The surface in question belongs to a bacterial methionine–tRNA ligase: a patch of strands and loops where nonpolar side chains lie beside acidic ones and exposed backbone. A nanobody covers it, using both its CDR loops and its framework.

The target sequence: MDTEHKDIQPEENVEEAAEAAEAKLPPRISYDDFAKLDIRIGTITAASIVEDADKLLKLTVDLGEGEQRQIVSGIREFFSDPNELVGKQCPFLANLEPRTIRGLESQGMILAIGRGDTFALLEPSLPVLSGTKVN

The starting nanobody: QVKLQQSGGGLVQPGGSLRLSCAASESVSGVLIIGWYRQAPGNQRELVATINSRGGISYADSVKGRFTISRDNAKNTVYLQMNNLEPGDTAVYYCNLIPISRRRRTEVYWGQGTQVTVSS

Here is the predicted structure of the unmutated complex.
């Protein structure tokens, strides 16, 4: 039996573990930094694979604007049939600078949960109009 | 439950025109998205045209200037006018409708599909 762990005060071990965990956290941000993000709910209207890119989907997203946006995302491996994404509402970061990914312009970023062990899309608990801001 | 009944497809020569219709069993004015899609054998399904909840209209680049999406709210019907058809427009065309629902998850309703064949 490991008497050192049993005899060591659990309170000290918990405080040491909590301190170490806090030390590994990213730095805090100000509310003004958070307020710079434009996160809105978009409705996915199309999704297709990107040729020669095993991990990428090209999403067409209605954010309540005049035209829809193209957004390229690395979620392909989680959707064997990309058409299942049509109609889903998800949060998108709408004021990310456009990027070119594998020759395609990406006009934002889908916000999702995890990778590796667990992946899930985020959805509003009830449908909302496209473009509704997330605060 | 919304039901979508499609009509208006068929065989046409290059340069010709067709109008596809999609009749909904409920109002088409209270929706997040009304759309037309197409799929040719061996290809991914392609978005063709949409009308969003704010009246914004979007077209695929391959059909801009040739196709027009419209709706008639009194008839609960959505149309796709296809002009100057090319053999590359050959596909099964599907309409869809994504209604606004405050009580349930978003549901997508699809029409049954309509074949369009452009052949010389």
């Amino acid at each position: 039996m490991d008497t050192e762990h049993k005899d060591i005060q659990p309170e000290e071990n918990v405080e040491e573990a909590a301190e170490a965990a806090e030390a590994k956290l990213p730095p805090r941000i100000s509310y003004d930094d958070f307020a710079k993000l434009d996160i809105r709910i978009g409705t996915i209207t199309a999704a297709s694979i990107v040729e020669d890119a095993d991990k990428l989907l090209k999403l067409t997203v209605d954010l309540g604007e005049g035209e829809q946006r193209q957004i390229v995302s690395g979620i392909r491996e989680f959707f064997s049939d990309p058409n299942e994404l049509v109609g889903k509402q998800c949060p998108f970061l709408a004021n990310l600078e456009p990027r070119t990914i594998r020759g395609l312009e990406s006009q934002g970023m889908i916000l999702a949960i995890g990778r590796g062990d667990t992946f899930a899309l985020l959805e509003p608990s009830l449908p909302v109009l496209s473009g509704t801001k997330v605060n | 439950q919304v039901k979508l009944q499609q009509s208006g497809g068929g065989l046409v020569q290059p340069g010709g025109s067709l109008r596809l219709s999609c009749a909904a069993s409920e109002s088409v004015s209270g929706v997040l998205i009304i759309g037309w899609y197409r799929q040719a054998p061996g290809n991914q399904r392609e978005l063709v045209a949409t009308i969003n909840s704010r009246g914004g209209i979007s077209y695929a680049d391959s059909v801009k200037g040739r196709f027009t999406i419209s709706r008639d709210n009194a008839k609960n019907t959505v149309y796709l006018q296809m002009n100057n058809l090319e053999p590359g427009d050959t596909a099964v065309y599907y309409c869809n409708l994504i209604p606004i629902s405050r009580r349930r998850r978003t549901e997508v309703y699809w029409g049954q599909g309509t074949q369009v064949t452009v052949s010389s």

Residues are numbered sequentially along each chain, without an antibody numbering scheme. Every structure here is predicted, and every outcome is computed from those predicted interfaces rather than measured. All mutations are in the nanobody, and each variant is compared with the parent sequence, the best design so far.

## I100Y

We begin in CDR3 with I100Y, which ranks higher. Isoleucine rests against target L129 alone, whereas tyrosine spreads across P127, V128 and L129. A broad ring plausibly suits this nonpolar stretch, even though binder R54 loses a hydrogen bond to the backbone of target G64. This variant becomes the parent sequence.

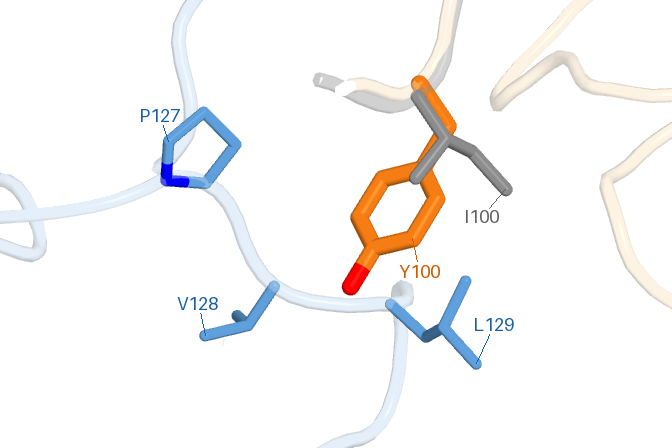
I100Y beside target P127, V128 and L129, with the old side chain gray, the new one orange and target residues blue. In every panel, a dashed line is a polar contact in that particular model; the discussion ignores those that don't recur across predictions.

## T50Y/Y100V

The pair T50Y/Y100V ranks far lower. In CDR2, T50's hydrogen bond to target Q68 gives way to simple contact, and binder N52 loses its hold on target D62. Valine at 100 keeps no steady contact. This variant alone cannot apportion the blame.

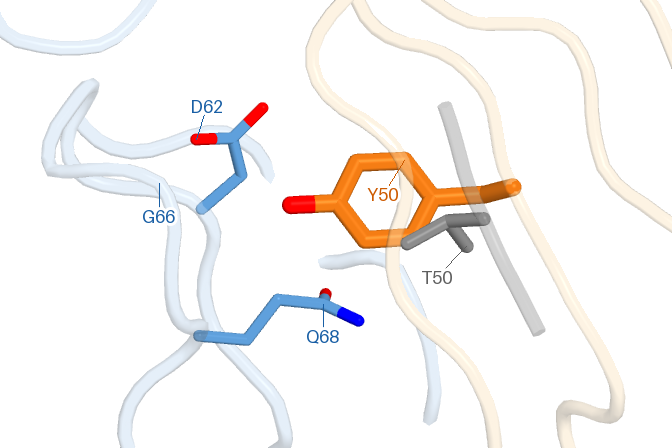
T50Y with target D62, G66 and Q68.

## L32R

L32R, in CDR1, ranks far lower. Leucine lies against target L129, but with arginine the nanobody has no reliably predicted placement. A charged group probably makes a poor partner for that leucine.

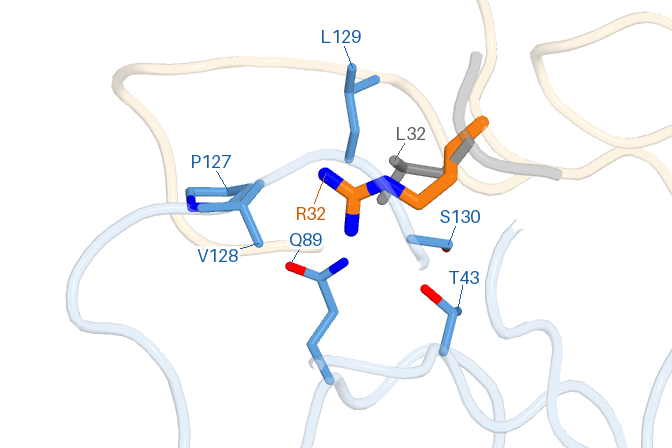
L32R near target T43, Q89 and P127 through S130.

## Y100V

On its own, Y100V ranks lower. Valine only grazes target L129 and seems too short to cover P127 and V128. The drop is smaller than with T50Y/Y100V, suggesting that T50Y carries its own cost.

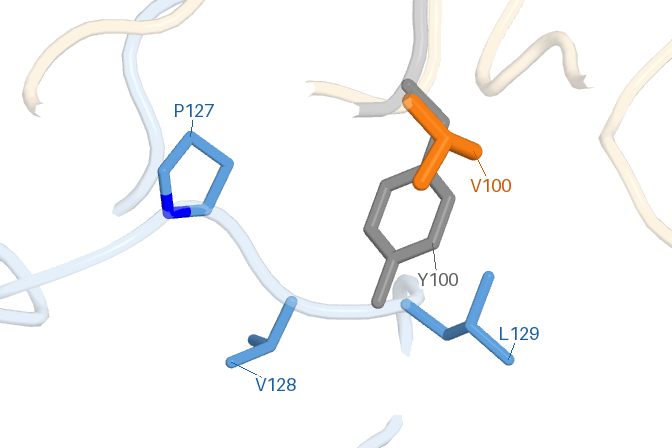
Y100V beside target P127, V128 and L129.

## I33Y

With I33Y in CDR1, the design ranks lower. Isoleucine touches target T45 and D62, while tyrosine keeps only T45. Binder N52 also loses D62, so despite gains elsewhere, the ring may be too bulky for this spot.

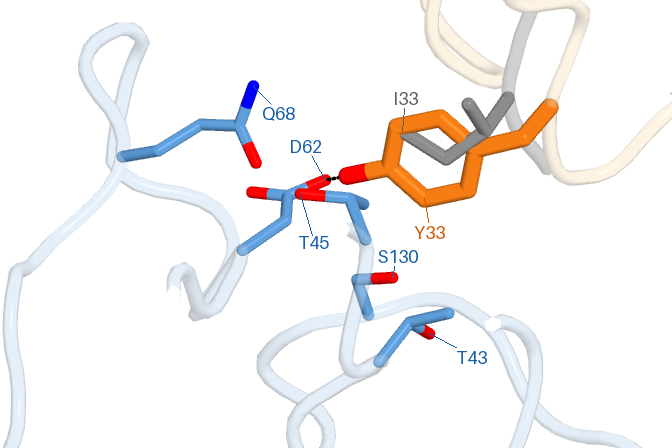
I33Y among target T43, T45, D62, Q68 and S130.

## V108M

The CDR3 mutation V108M also ranks lower. Both side chains sit against target V86, and binder R54 even regains its hydrogen bond to target G64. The contacts do not explain the drop.

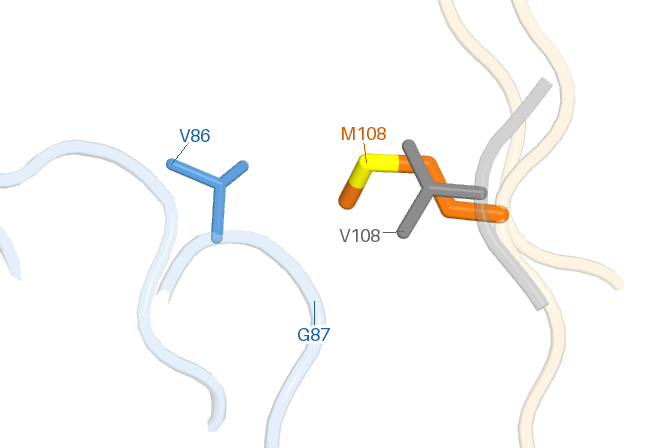
V108M beside target V86 and G87.

## R54A/P99V

R54A/P99V ranks about level with the parent sequence, which we keep. Alanine in CDR2 gives up most of arginine's contact with target G64, and neither residue at CDR3 position 99 engages the target steadily. Binder I98 and T106 gain contacts around target G87, so losses and gains may cancel.

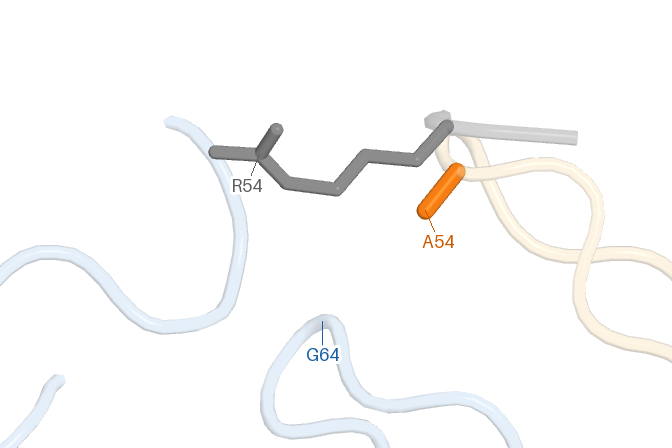
R54A beside target G64.

## N52Y

Putting tyrosine into CDR2 as N52Y gives a variant that ranks far lower. Asparagine hydrogen-bonds to target D62 and the backbone of E65. Tyrosine instead lies along D62 and G66 through Q68, bonding to the G66 backbone. Meanwhile, binder L32, I33 and Y37 lose contact with target L129, D62 and T45, respectively. The ring appears to win local contacts by unsettling the wider fit.

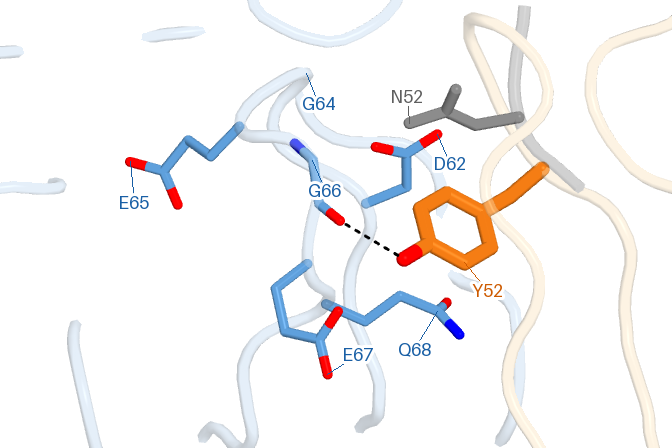
N52Y with target D62 and G64 through Q68.

## N96Y

At the base of CDR3, N96Y ranks lower. Asparagine just brushes target V86, while tyrosine hydrogen-bonds to the backbone of target T45. However, framework Y37 shifts its packing from T45 to A46, and that disturbance may outweigh the new bond.

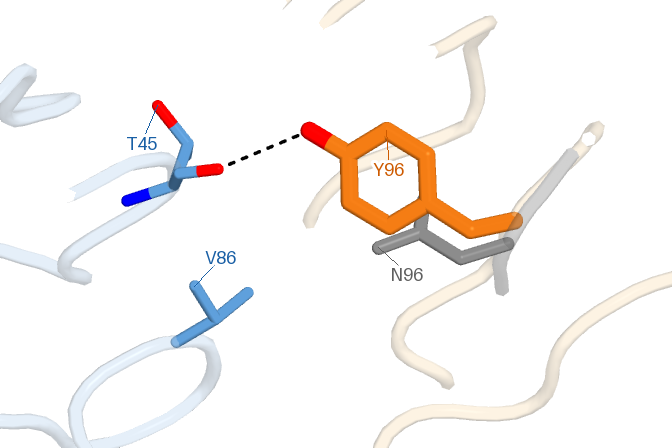
N96Y with target T45 and V86.

## I33R/T106I

Combining I33R/T106I, we get a variant that ranks far lower. In the parent sequence, I33 meets target T45 and D62, and CDR3's T106 skims target G87, Q89 and P127. The variant has no dependable predicted arrangement, and either mutation could be responsible.

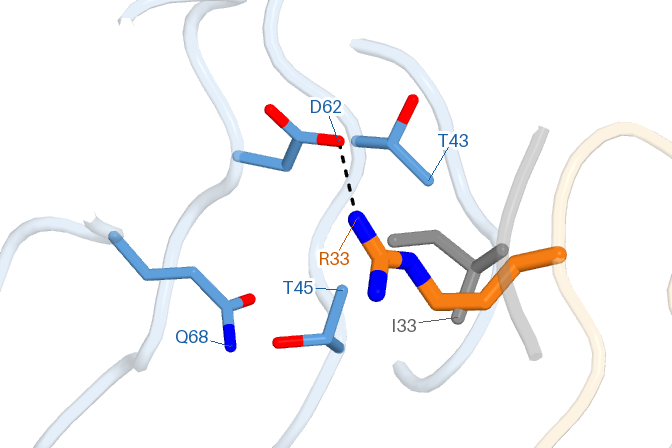
I33R among target T43, T45, D62 and Q68.

## Y100F

Y100F leaves the ranking essentially unchanged, so tyrosine stays. Phenylalanine covers the same target residues, P127, V128 and L129. The ring, then, seems to matter more than the hydroxyl.

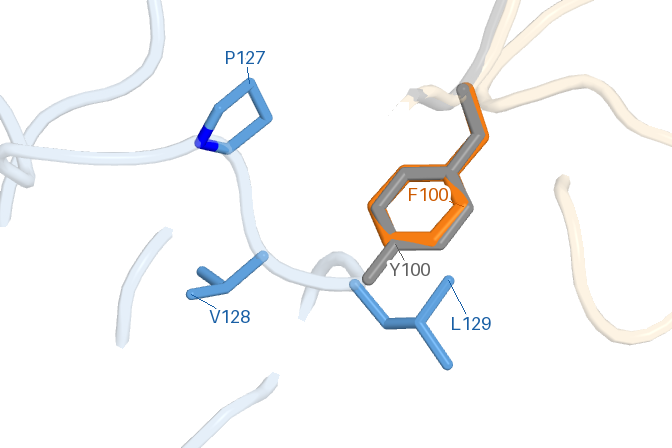
Y100F beside target P127, V128 and L129.

## R54D

R54D reverses a charge and ranks about the same, so the parent sequence stands. Aspartate drops the contact with target G64, and binder N52 loses its bonds to target D62 and E65. The contacts leave this tolerance unexplained, and it cautions us against blaming other drops on those bonds alone.

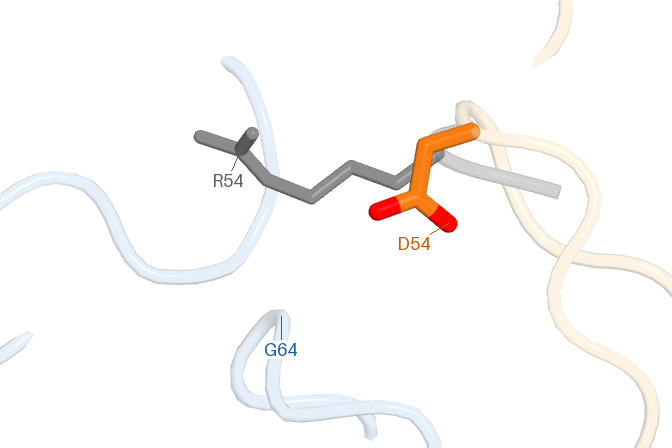
R54D beside target G64.

## G56Y

G56Y, in CDR2, ranks higher. Glycine hardly reaches target G66, but tyrosine lies along G64, E65 and G66. Glycines leave a loop's backbone exposed, likely offering the ring a surface that more than repays binder N52's lost bond to E65. We carry G56Y forward.

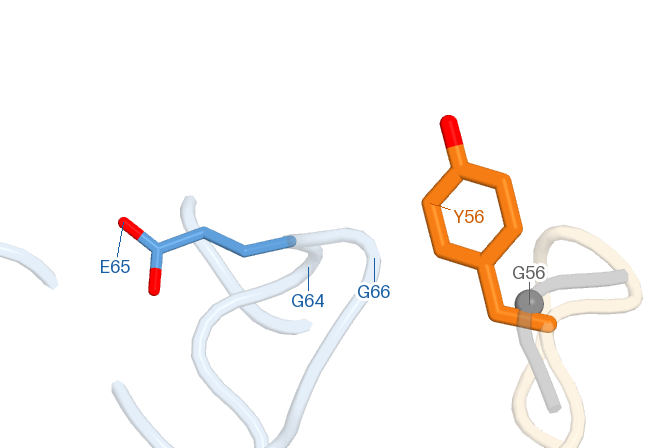
G56Y along target G64, E65 and G66.

## P99A/Y100L

P99A/Y100L ranks higher and becomes the parent sequence. Position 99 still has no steady partner, and leucine keeps target P127 and V128 while letting go of L129. Binder I98 gains target T43 and N52 recovers its bond to target E65, although binder R102 loses a bond to the P127 backbone. Removing proline may let CDR3 settle differently, but we cannot credit either mutation alone.

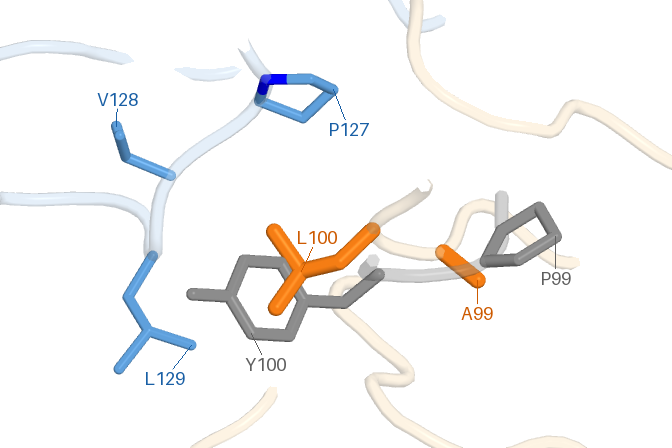
Y100L and P99A near target P127, V128 and L129.

## L32Y/Y56R

The variant L32Y/Y56R ranks far lower. Tyrosine at 32 trades contact with target L129 for hydrogen bonds to D62 and S130. Arginine at 56 keeps target G66 but loses E65, despite their opposite charges, and binder N52 loses its bonds to D62 and E65. The new polar contacts apparently cannot make up the losses, though the mutations' shares are unknown.

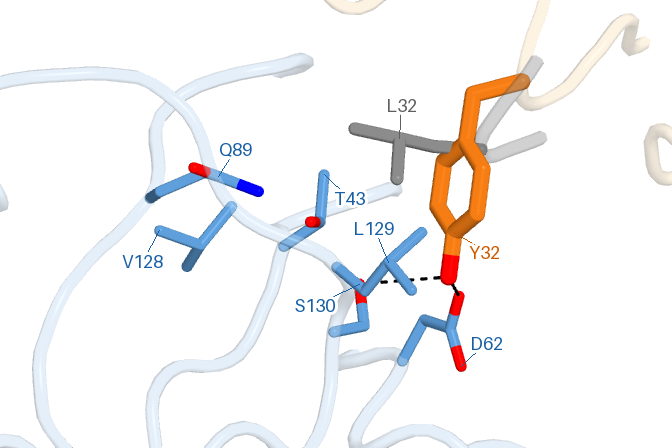
L32Y among target T43, D62, Q89, V128, L129 and S130.

## R105V

In CDR3, R105V makes no real difference to the ranking, and arginine is retained. R105 forms a salt bridge with target E123 but also sits near the positive K88. Valine has only glancing contact with target P127, so attraction and repulsion may be removed together.

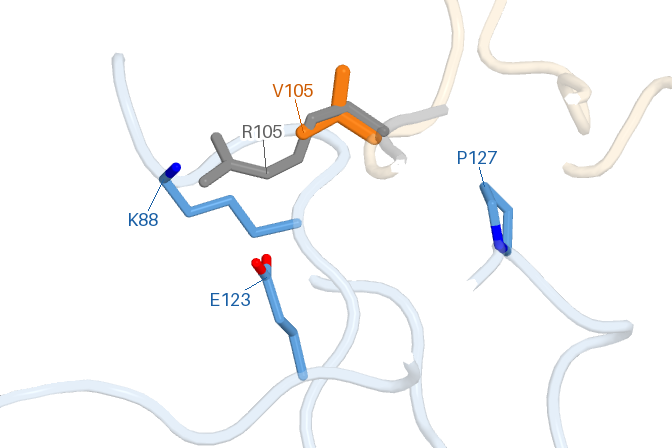
R105V with target K88, E123 and P127.

## L100I

L100I ranks lower. Both isomers touch target P127 and V128, but with isoleucine, binder R105 loses its salt bridge to target E123. Since R105V is tolerated, that is unlikely to be the whole story. Branching next to the backbone, which isoleucine shares with valine, may fit this position poorly.

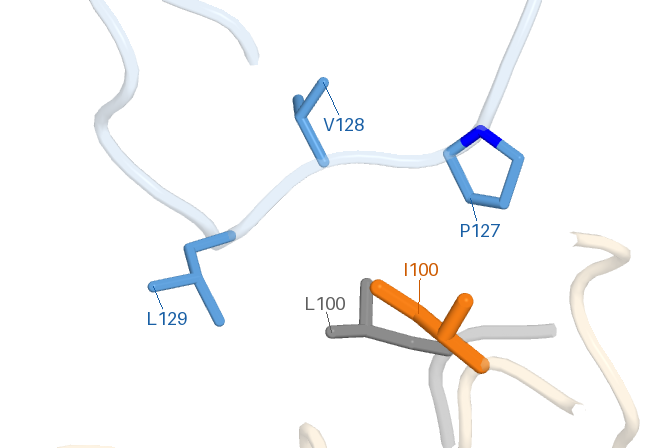
L100I beside target P127, V128 and L129.

The best design overall therefore carries G56Y/P99A/I100L. It ranks far higher than the start, with a confidently predicted interface.

Its sequence: QVKLQQSGGGLVQPGGSLRLSCAASESVSGVLIIGWYRQAPGNQRELVATINSRGYISYADSVKGRFTISRDNAKNTVYLQMNNLEPGDTAVYYCNLIALSRRRRTEVYWGQGTQVTVSS

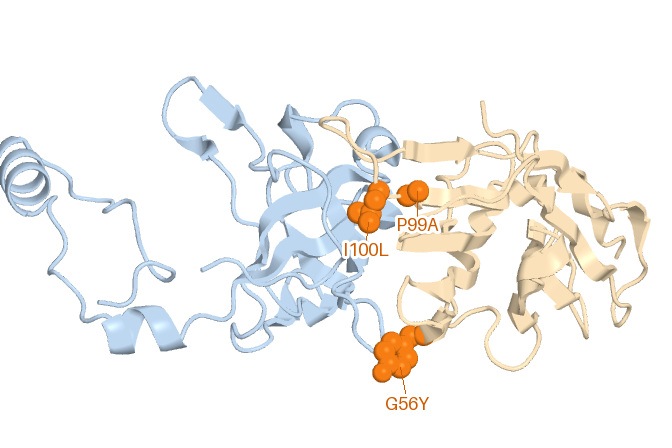
The whole final complex, with the target pale blue, the binder pale orange and side chains that differ from the start as orange spheres.

So what does this target want? The predictions favor nonpolar cover for its P127–L129 stretch, supplied by binder L32 and by leucine or an aromatic ring at 100. They also favor tyrosine at binder position 56, lying along the target loop at E65 and G66.

Around target T45, D62 and Q68, they favor compact binder residues: nonpolar I33 and the hydrogen-bonding T50 and N52. Framework Y37, Q44, L47 and W110 complete the modelled interface against target T45, A46, S48, I49 and V86, though they were never varied. Binder positions 54 and 105 appear tolerant.

The predictions argue against arginine at binder position 32, valine or isoleucine at 100, methionine at 108, and tyrosine at 33, 52, 96 and probably 50. Here an added ring tends to rank higher where it covers open surface, and lower where it disturbs its neighbors' fit.